# Shaping a minibinder against the geranylgeranyl transferase type-2 alpha subunit of Histoplasma

An isoleucine stands out among the charged side chains of this site on Histoplasma geranylgeranyl transferase type-2 subunit alpha. It shares a helix with an arginine, while a nearby helix and loop carry a run of acidic residues. The design set against this surface is an 82-residue helical minibinder. All structures and binding changes described here come from computation, not experiment.

Target sequence: MAKAELDYTTKMIGTNLSNFSAWHNRTQLILRLLDEQSASDEERKKMLDSELKLIHRALIDPYDQSLWFYHQNLMCTFDPALASGTMAPNLTDIERLEYLENEVEAITEMLDGEEDCKWIYQALISCGVVICRVKGVMSTEMKQRISGWVCELKRLDPLRQGRWLDLEASLNL

Starting binder sequence: SRRREMLKAALRYLVEEYAAGRKELNEYFDEIDAIIAELKEAGFSPEELKEFKIAARRLARIMAREPKKAEEALNEIKDMLS

Here is the predicted structure of the unmutated complex.
């Protein structure tokens, strides 16, 4: 049941990259599938790797907000406060940092020809914040990186300037 | 070397087939990943490989959004492989 539904949503995603309903339900289907199979931590990491590959390919057009909601759901896996409810709850902090740094690199590469896409910068900031949570500290380098990304959001999304200023204040930027 | 030229020819063929619509997106990226791994073993630098990956992704973006502009993106990849 759950595997067949997951295969169907994968097929729909491959043929219709903007299908919000398929992405919205996908996290729950994967959790159900993994629990039904009594999946090992290794099998859960393989599913996570497969989902990261899928979302990175879907984000060749980064203007679909539903894809970024799904991406944000996947990133919960790397936040120690949220990881217990995710597909791979038992990652080590070393593994989480490796995934997050790779993710920052992958999202940064999406800026090629898309430097005015505000959702890319929001995703970068989110990843950067989670890196700081895993490390327990915000380094000077990471502070500068996050500040730069917020600066781009202020330029690209001036109607939400108050939100970005609040974000700067909350992160002590 | 002969291996490097063969792999570059394989990559050129792949991007031409994709731009012509004869490969779907997931197959295209699976084959890109495979060729990139072989180029790495054949001594291409990490910088060259990253450049190829970015260009391959750019072609896919253009095919999805403005396919009539795909020829320029295709030619950029071919130039990188010459």
């Amino acid at each position: 049941m759950a595997k067949a539904e997951l295969d169907y949503t994968t097929k729909m995603i491959g043929t219709n990259l903007s299908n919000f309903s398929a992405w919205h339900n996908r996290t729950q289907l994967i959790l159900r599938l993994l629990d039904e199979q009594s999946a090992s931590d290794e099998e859960r990491k393989k599913m996570l790797d497969s989902e990261l590959k899928l979302i990175h390919r879907a984000l060749i057009d980064p203007y679909d907000q539903s894809l970024w909601f799904y991406h944000q759901n996947l990133m919960c896996t790397f936040d120690p406060a949220l990881a217990s409810g995710t597909m791979a709850p038992n990652l080590t902090d070393i593994e989480r940092l490796e995934y997050l740094e790779n993710e920052v690199e992958a999202i940064t590469e999406m800026l090629d020809g898309e430097e005015d896409c505000k959702w890319i910068y929001q995703a970068l900031i989110s990843c950067g914040v989670v890196i700081c949570r895993v490390k327990g500290v915000m380094s000077t380098e990471m502070k500068q990186r996050i500040s730069g990304w917020v600066c781009e959001l202020k330029r690209l999304d001036p109607l939400r300037q108050g939100r970005w200023l609040d974000l700067e204040a909350s992160l002590n930027l | 070397s002969r291996r490097r030229e063969m792999l570059k020819a394989a990559l050129r063929y792949l991007v031409e087939e994709y731009a012509a619509g004869r490969k779907e997106l997931n197959e295209y990226f699976d084959e890109i990943d495979a060729i990139i791994a072989e180029l790495k073993e054949a001594g291409f630098s990490p910088e060259e490989l990253k450049e190829f990956k970015i260009a391959a992704r750019r072609l896919a973006r253009i095919m999805a959004r403005e396919p009539k502009k795909a020829e320029e993106a295709l030619n950029e990849i071919k130039d990188m492989l010459s």

Initially, binder helix 2 gathers Asn26, Phe29, Asp30 and Asp33 around target Arg57. Helix 3 presents a largely basic face to target Ile60, Asp61, Glu105, Glu109, Asp112 and Glu114. Mutations always refer to the binder, and each variant is compared with the reference, the best design up to that point.

## 1. Phe29→Tyr + Arg65→Phe

Phe29→Tyr + Arg65→Phe gives a large predicted loss. In the reference, binder Phe29 rests against target Arg57 and Ile60, and binder Arg65 forms salt bridges with target Asp61 and Glu114. The variant cannot be placed reliably. Removing the charge or adding a hydroxyl at a packed position could each be responsible, and neither mutation is kept.

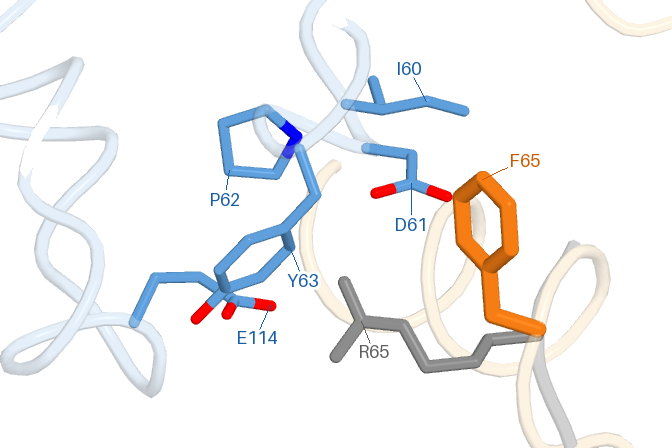
Arg65→Phe is overlaid on the reference pose, with the old side chain gray, the new one orange, and target Ile60, Asp61, Pro62, Tyr63 and Glu114 blue. Each close-up shows one of several predicted models, with close polar atoms joined by dashes; the text counts only contacts that most of the models share.

## 2. Lys50→Glu

Lys50→Glu is predicted to diminish binding sharply and is discarded. The lysine, on helix 3, pairs with target Glu105 and lies against target Glu109. With glutamate there, no dependable binding mode emerges, plausibly because attraction to this acidic patch becomes repulsion.

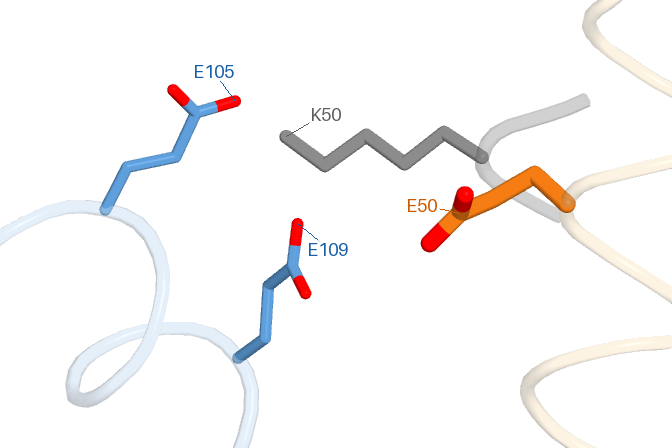
Lys50→Glu is shown beside target Glu105 and Glu109.

## 3. Lys53→Arg + Arg61→Lys

Lys53→Arg + Arg61→Lys outperforms the starting design in silico and becomes the reference. Binder Lys53 has no stable partner, whereas Arg53 forms salt bridges with target Glu105 and Glu109, a role suited to its broad guanidinium group.

Further along helix 3, Lys61 retains the hydrogen bond to the backbone of target Asp112 and the salt bridge with target Glu114. It gives up the Asp112 salt bridge but adds packing against target Ile60. Binder Arg65 also exchanges its pairing with target Asp61 for a hydrogen bond to the Ile60 backbone. Either mutation, or both, may supply the gain.

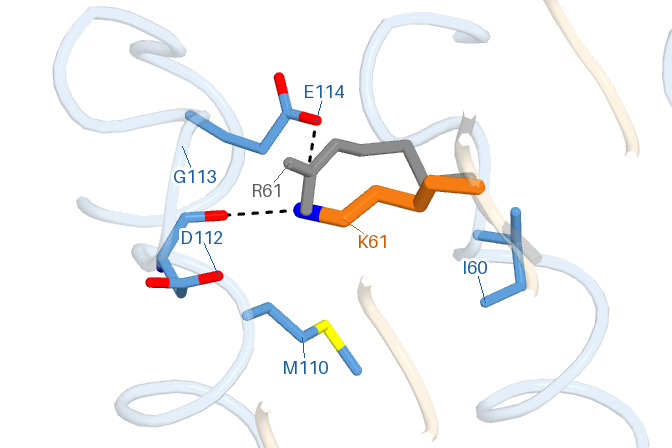
Arg61→Lys is shown among target Ile60, Met110, Asp112, Gly113 and Glu114.

## 4. Arg57→Lys

Arg57→Lys is predicted to be severely damaging and is not retained. From helix 3, binder Arg57 donates hydrogen bonds to the backbone of target His56 and Leu59 while leaning on target Ile60. Lysine preserves the charge, yet the complex no longer has a well-defined arrangement. The position probably depends on arginine's reach and its ability to span neighbouring carbonyls.

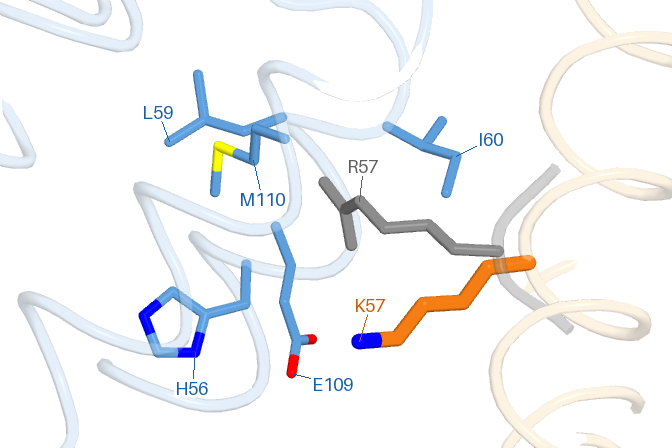
Arg57→Lys appears with target His56, Leu59, Ile60, Glu109 and Met110.

## 5. Phe29→Val + Lys61→Arg

A large predicted loss follows Phe29→Val + Lys61→Arg, so the reference stands. Valine removes the ring that covers target Arg57 and Ile60, and arginine replaces the lysine facing target Asp112 and Glu114. No trustworthy pose reveals the new contacts. Because the starting design accommodates Arg61, the small valine is the likelier cause, although it is not tested alone.

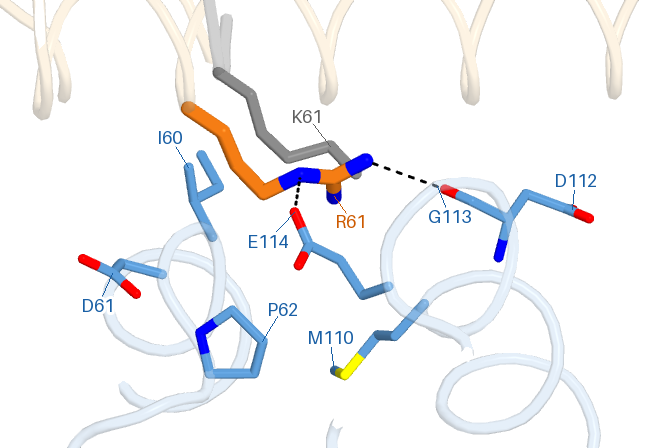
Lys61→Arg is shown near target Ile60, Asp61, Asp112 and Glu114.

## 6. Arg53→Tyr

Arg53→Tyr underperforms by a wide margin in silico and is dropped. Tyrosine cannot reproduce the salt bridges with target Glu105 and Glu109, and the binder's placement becomes uncertain. The starting design docks without those bridges from its Lys53, so the loss may also reflect the missing positive charge or a poorly fitting ring.

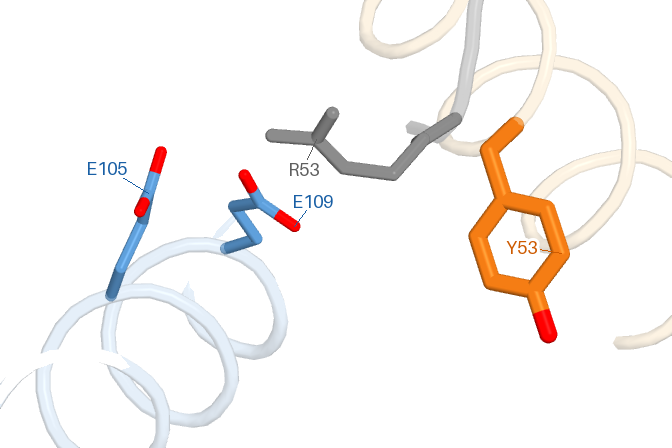
Arg53→Tyr is drawn with target Glu105 and Glu109.

## 7. Ala60→Ile

Ala60→Ile is predicted to diminish binding, and alanine stays. On helix 3, binder Ala60 only grazes target Ile60. The new isoleucine packs against that residue, but binder Arg57 loses its hydrogen bond to the backbone of target His56. The added bulk may therefore gain a nonpolar contact at the expense of a more useful polar one.

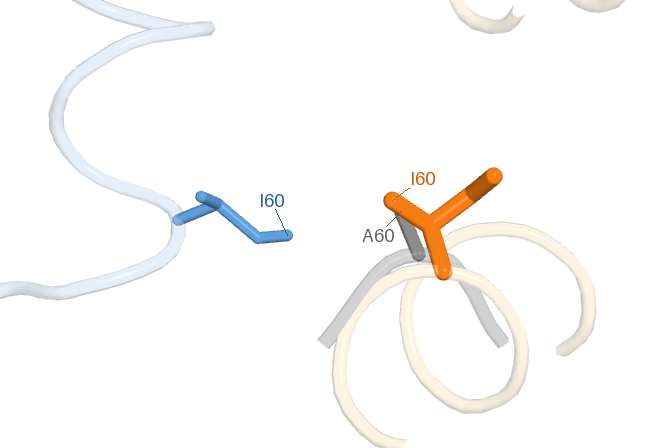
Binder Ala60→Ile is shown opposite target Ile60.

## 8. Arg53→Tyr + Ala60→Gly

Arg53→Tyr + Ala60→Gly produces a large predicted loss and is set aside. The pair removes the salt bridges to target Glu105 and Glu109 along with the methyl group near target Ile60, and no convincing complex results. Since Tyr53 alone is already very damaging in silico, little can be inferred about glycine.

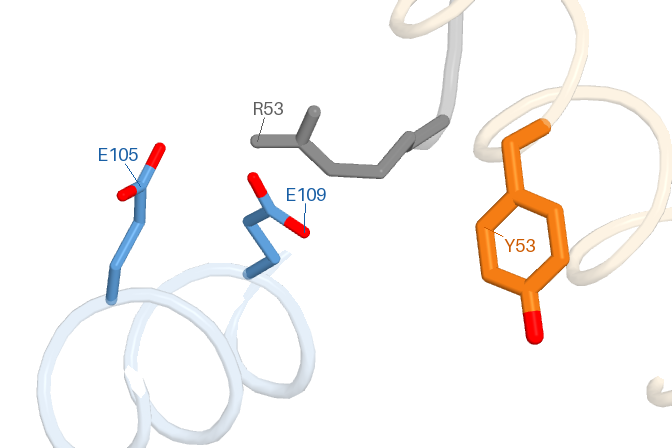
Arg53→Tyr in the double variant appears beside target Glu105 and Glu109.

## 9. Ile54→Leu + Arg58→Lys

Ile54→Leu + Arg58→Lys underperforms in silico and is not adopted. Binder Ile54 lies across target Glu109 and Asp112, whereas leucine reaches only Glu109. Binder Arg58 pairs with target Asp112, whereas the shorter lysine finds no lasting partner. Binder Arg53 also loses its salt bridge with target Glu105. Shape and reach appear to matter along helix 3 even when chemical class is conserved, though the mutations' effects cannot be separated.

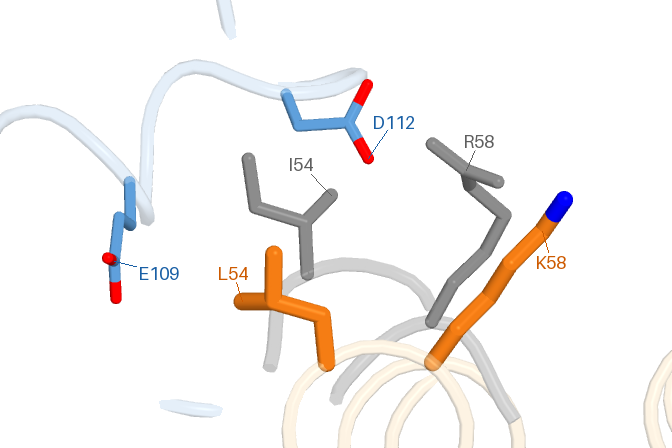
Ile54→Leu + Arg58→Lys is shown with target Glu109 and Asp112.

## 10. Phe29→Trp + Ala60→Val

Phe29→Trp + Ala60→Val is predicted to boost binding, and both mutations are carried forward. Tryptophan maintains the contacts with target Arg57 and Ile60 using a larger ring, and valine turns alanine's marginal touch on target Ile60 into packing. Binder Asn26 meanwhile loses its hydrogen bonding to target Arg57.

Fuller burial of the target isoleucine between helices 2 and 3 may outweigh that loss. Unlike isoleucine at binder position 60, the smaller valine leaves the backbone bonds made by binder Arg57 intact, but its own contribution is not isolated.

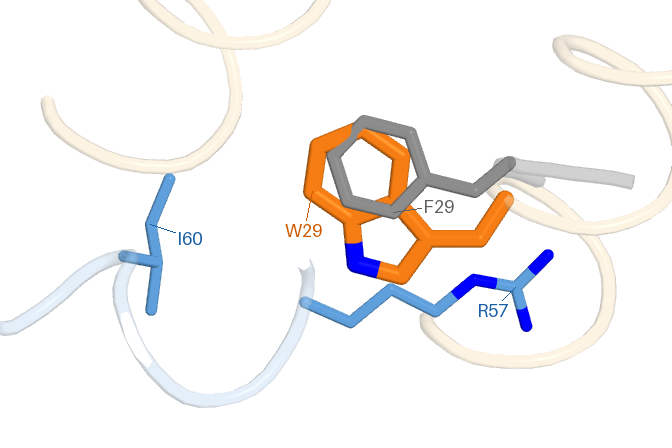
Phe29→Trp is shown against target Arg57 and Ile60.

## 11. Ile77→Met

Ile77→Met is predicted to be strongly damaging, leaving the reference unchanged. Neither side chain at this helix 4 position engages the target consistently. Nevertheless, binder Arg53 loses its salt bridge with target Glu105, and binder Arg65 its hydrogen bond to the backbone of target Ile60. The effect seems indirect, perhaps through internal packing that positions helix 3.

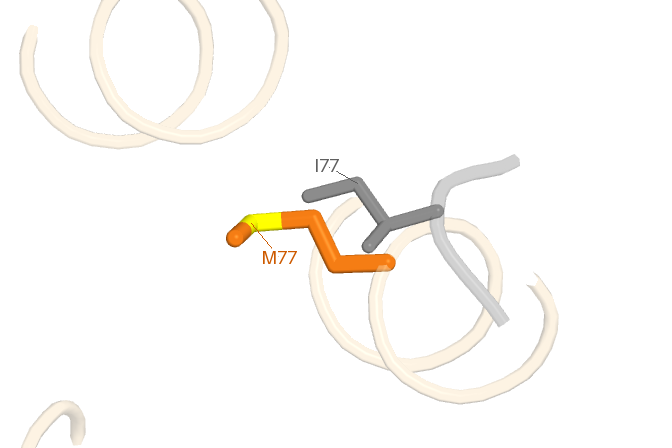
Ile77→Met is shown with no target residue near enough to draw.

## 12. Ile32→Ala

Ile32→Ala yields a predicted gain and becomes the reference. This helix 2 position makes no persistent contact with the target before or after the mutation, so the contacts do not explain the result. A smaller side chain might let the binder's helices settle differently, but that is conjecture.

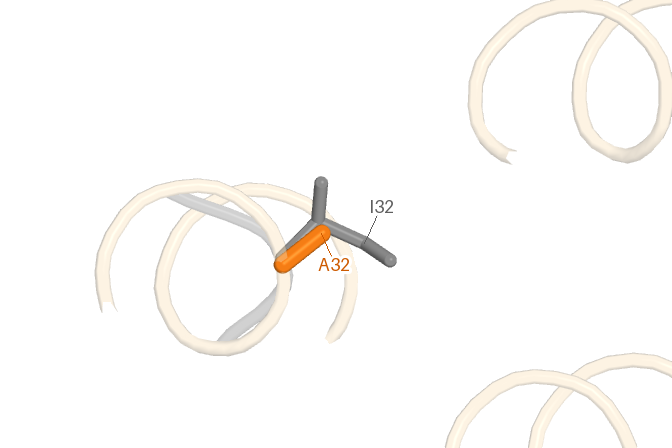
Ile32→Ala is shown without target residues, none being within drawing range.

## 13. Trp29→Phe

Trp29→Phe underperforms the reference in silico, so tryptophan remains. In the reference, binder Trp29 packs against target Arg57 and Ile60, and its backbone hydrogen-bonds to that arginine. Phenylalanine keeps only the arginine packing. Binder Asn26 gains a hydrogen bond to target Arg57 and binder Asp30 a salt bridge with target Lys53, apparently without compensating. This single reversion supports a contribution from the larger ring itself.

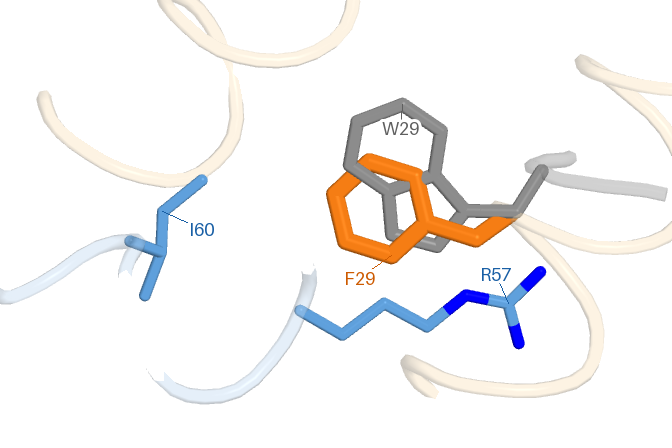
Trp29→Phe appears beside target Arg57 and Ile60.

## 14. Ile54→Arg + Val60→Phe

Ile54→Arg + Val60→Phe is predicted to diminish binding greatly and is rejected. The reference side chains fit against target Glu109 and Asp112 and against target Ile60, respectively, while the variant has no reliable docking geometry. Arginine might seem suited to the acidic patch, but either enlarged side chain could crowd a close-fitting part of helix 3.

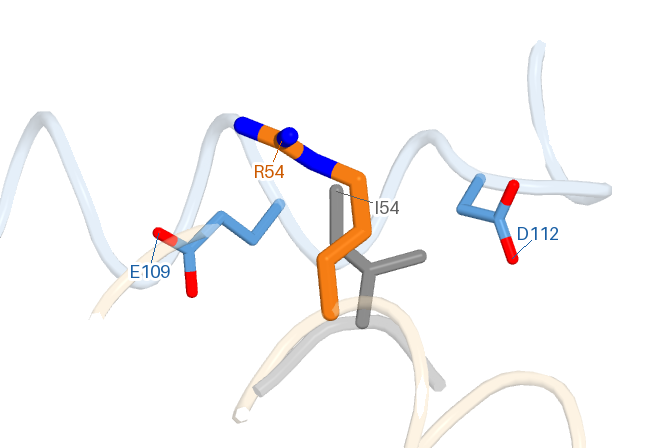
Ile54→Arg is overlaid on the reference pose near target Glu109 and Asp112.

## 15. Trp29→Phe + Arg65→Lys

With Trp29→Phe + Arg65→Lys the predicted loss is large, and neither mutation is kept. Phenylalanine here contacts both target Arg57 and Ile60 but lacks the backbone hydrogen bond to the arginine. Binder Lys65 preserves the salt bridge with target Glu114 but not the bond to the backbone of target Ile60. The loss exceeds that of Trp29→Phe alone, suggesting that Arg65 contributes more than charge.

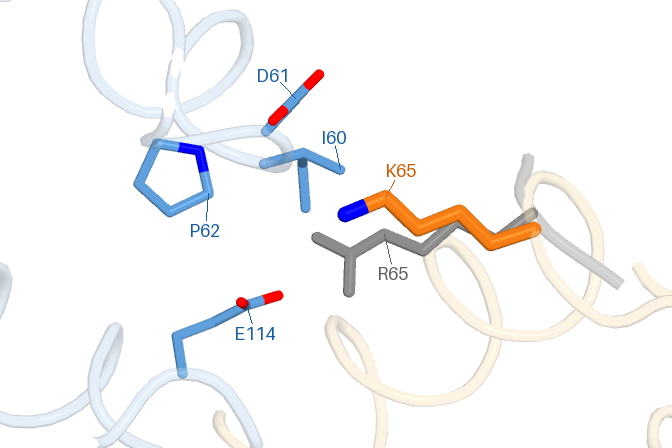
Arg65→Lys is shown with target Ile60, Asp61, Pro62 and Glu114.

## 16. Asn26→Arg + Lys50→Ile

Asn26→Arg + Lys50→Ile underperforms severely in silico and is not carried forward. In the reference, binder Asn26 only brushes target Arg57, and binder Lys50 lies against target Glu109. The variant cannot be positioned with confidence. The new arginine may repel target Arg57, and isoleucine removes a positive charge beside the acidic patch, but the responsibility cannot be divided.

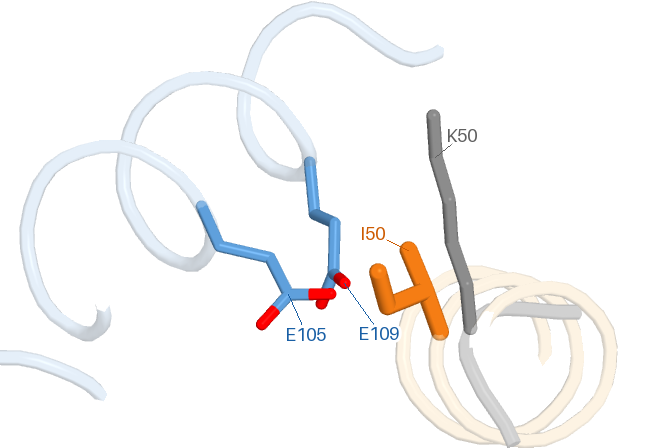
Lys50→Ile is overlaid on the reference pose beside target Glu105 and Glu109.

## The resulting design and the target's preferences

The best design is variant 12, which carries Phe29→Trp + Ile32→Ala + Lys53→Arg + Ala60→Val + Arg61→Lys. It far outperforms the starting design in silico, and its interface is modelled with confidence.

Final binder sequence: SRRREMLKAALRYLVEEYAAGRKELNEYWDEADAIIAELKEAGFSPEELKEFRIAARRLVKIMAREPKKAEEALNEIKDMLS

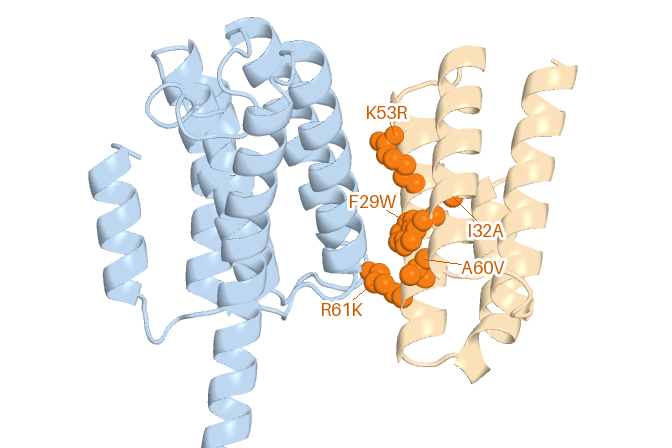
The whole final complex shows the target in pale blue and the binder in pale orange, with side chains that differ from the start as orange spheres.

The predictions favor a binder that encloses target Ile60 and complements the charges on either side. On helix 2, this means a large aromatic at position 29, with tryptophan preferred to phenylalanine, while Asp30 and Asp33 pair with target Arg57. On helix 3, a compact valine at position 60 meets the target isoleucine, and Ile54 fits against target Glu109 and Asp112.

The rest of the favored helix 3 face is basic. Binder Lys50 and Arg53 face the glutamates of the target helix, and binder Arg58, Lys61 and Arg65 engage the loop bearing target Asp112 and Glu114. Arginine is preferred to lysine at binder position 57, and probably at 65, where it bonds to the target backbone.

The predictions disfavor an acid at binder position 50, tyrosine at 53 and isoleucine at 60, as well as the tested combinations that shrink position 29 or enlarge 54 and 60. Away from the interface, they favor alanine over isoleucine at 32 and isoleucine over methionine at 77, so positions without target contacts should not be assumed neutral.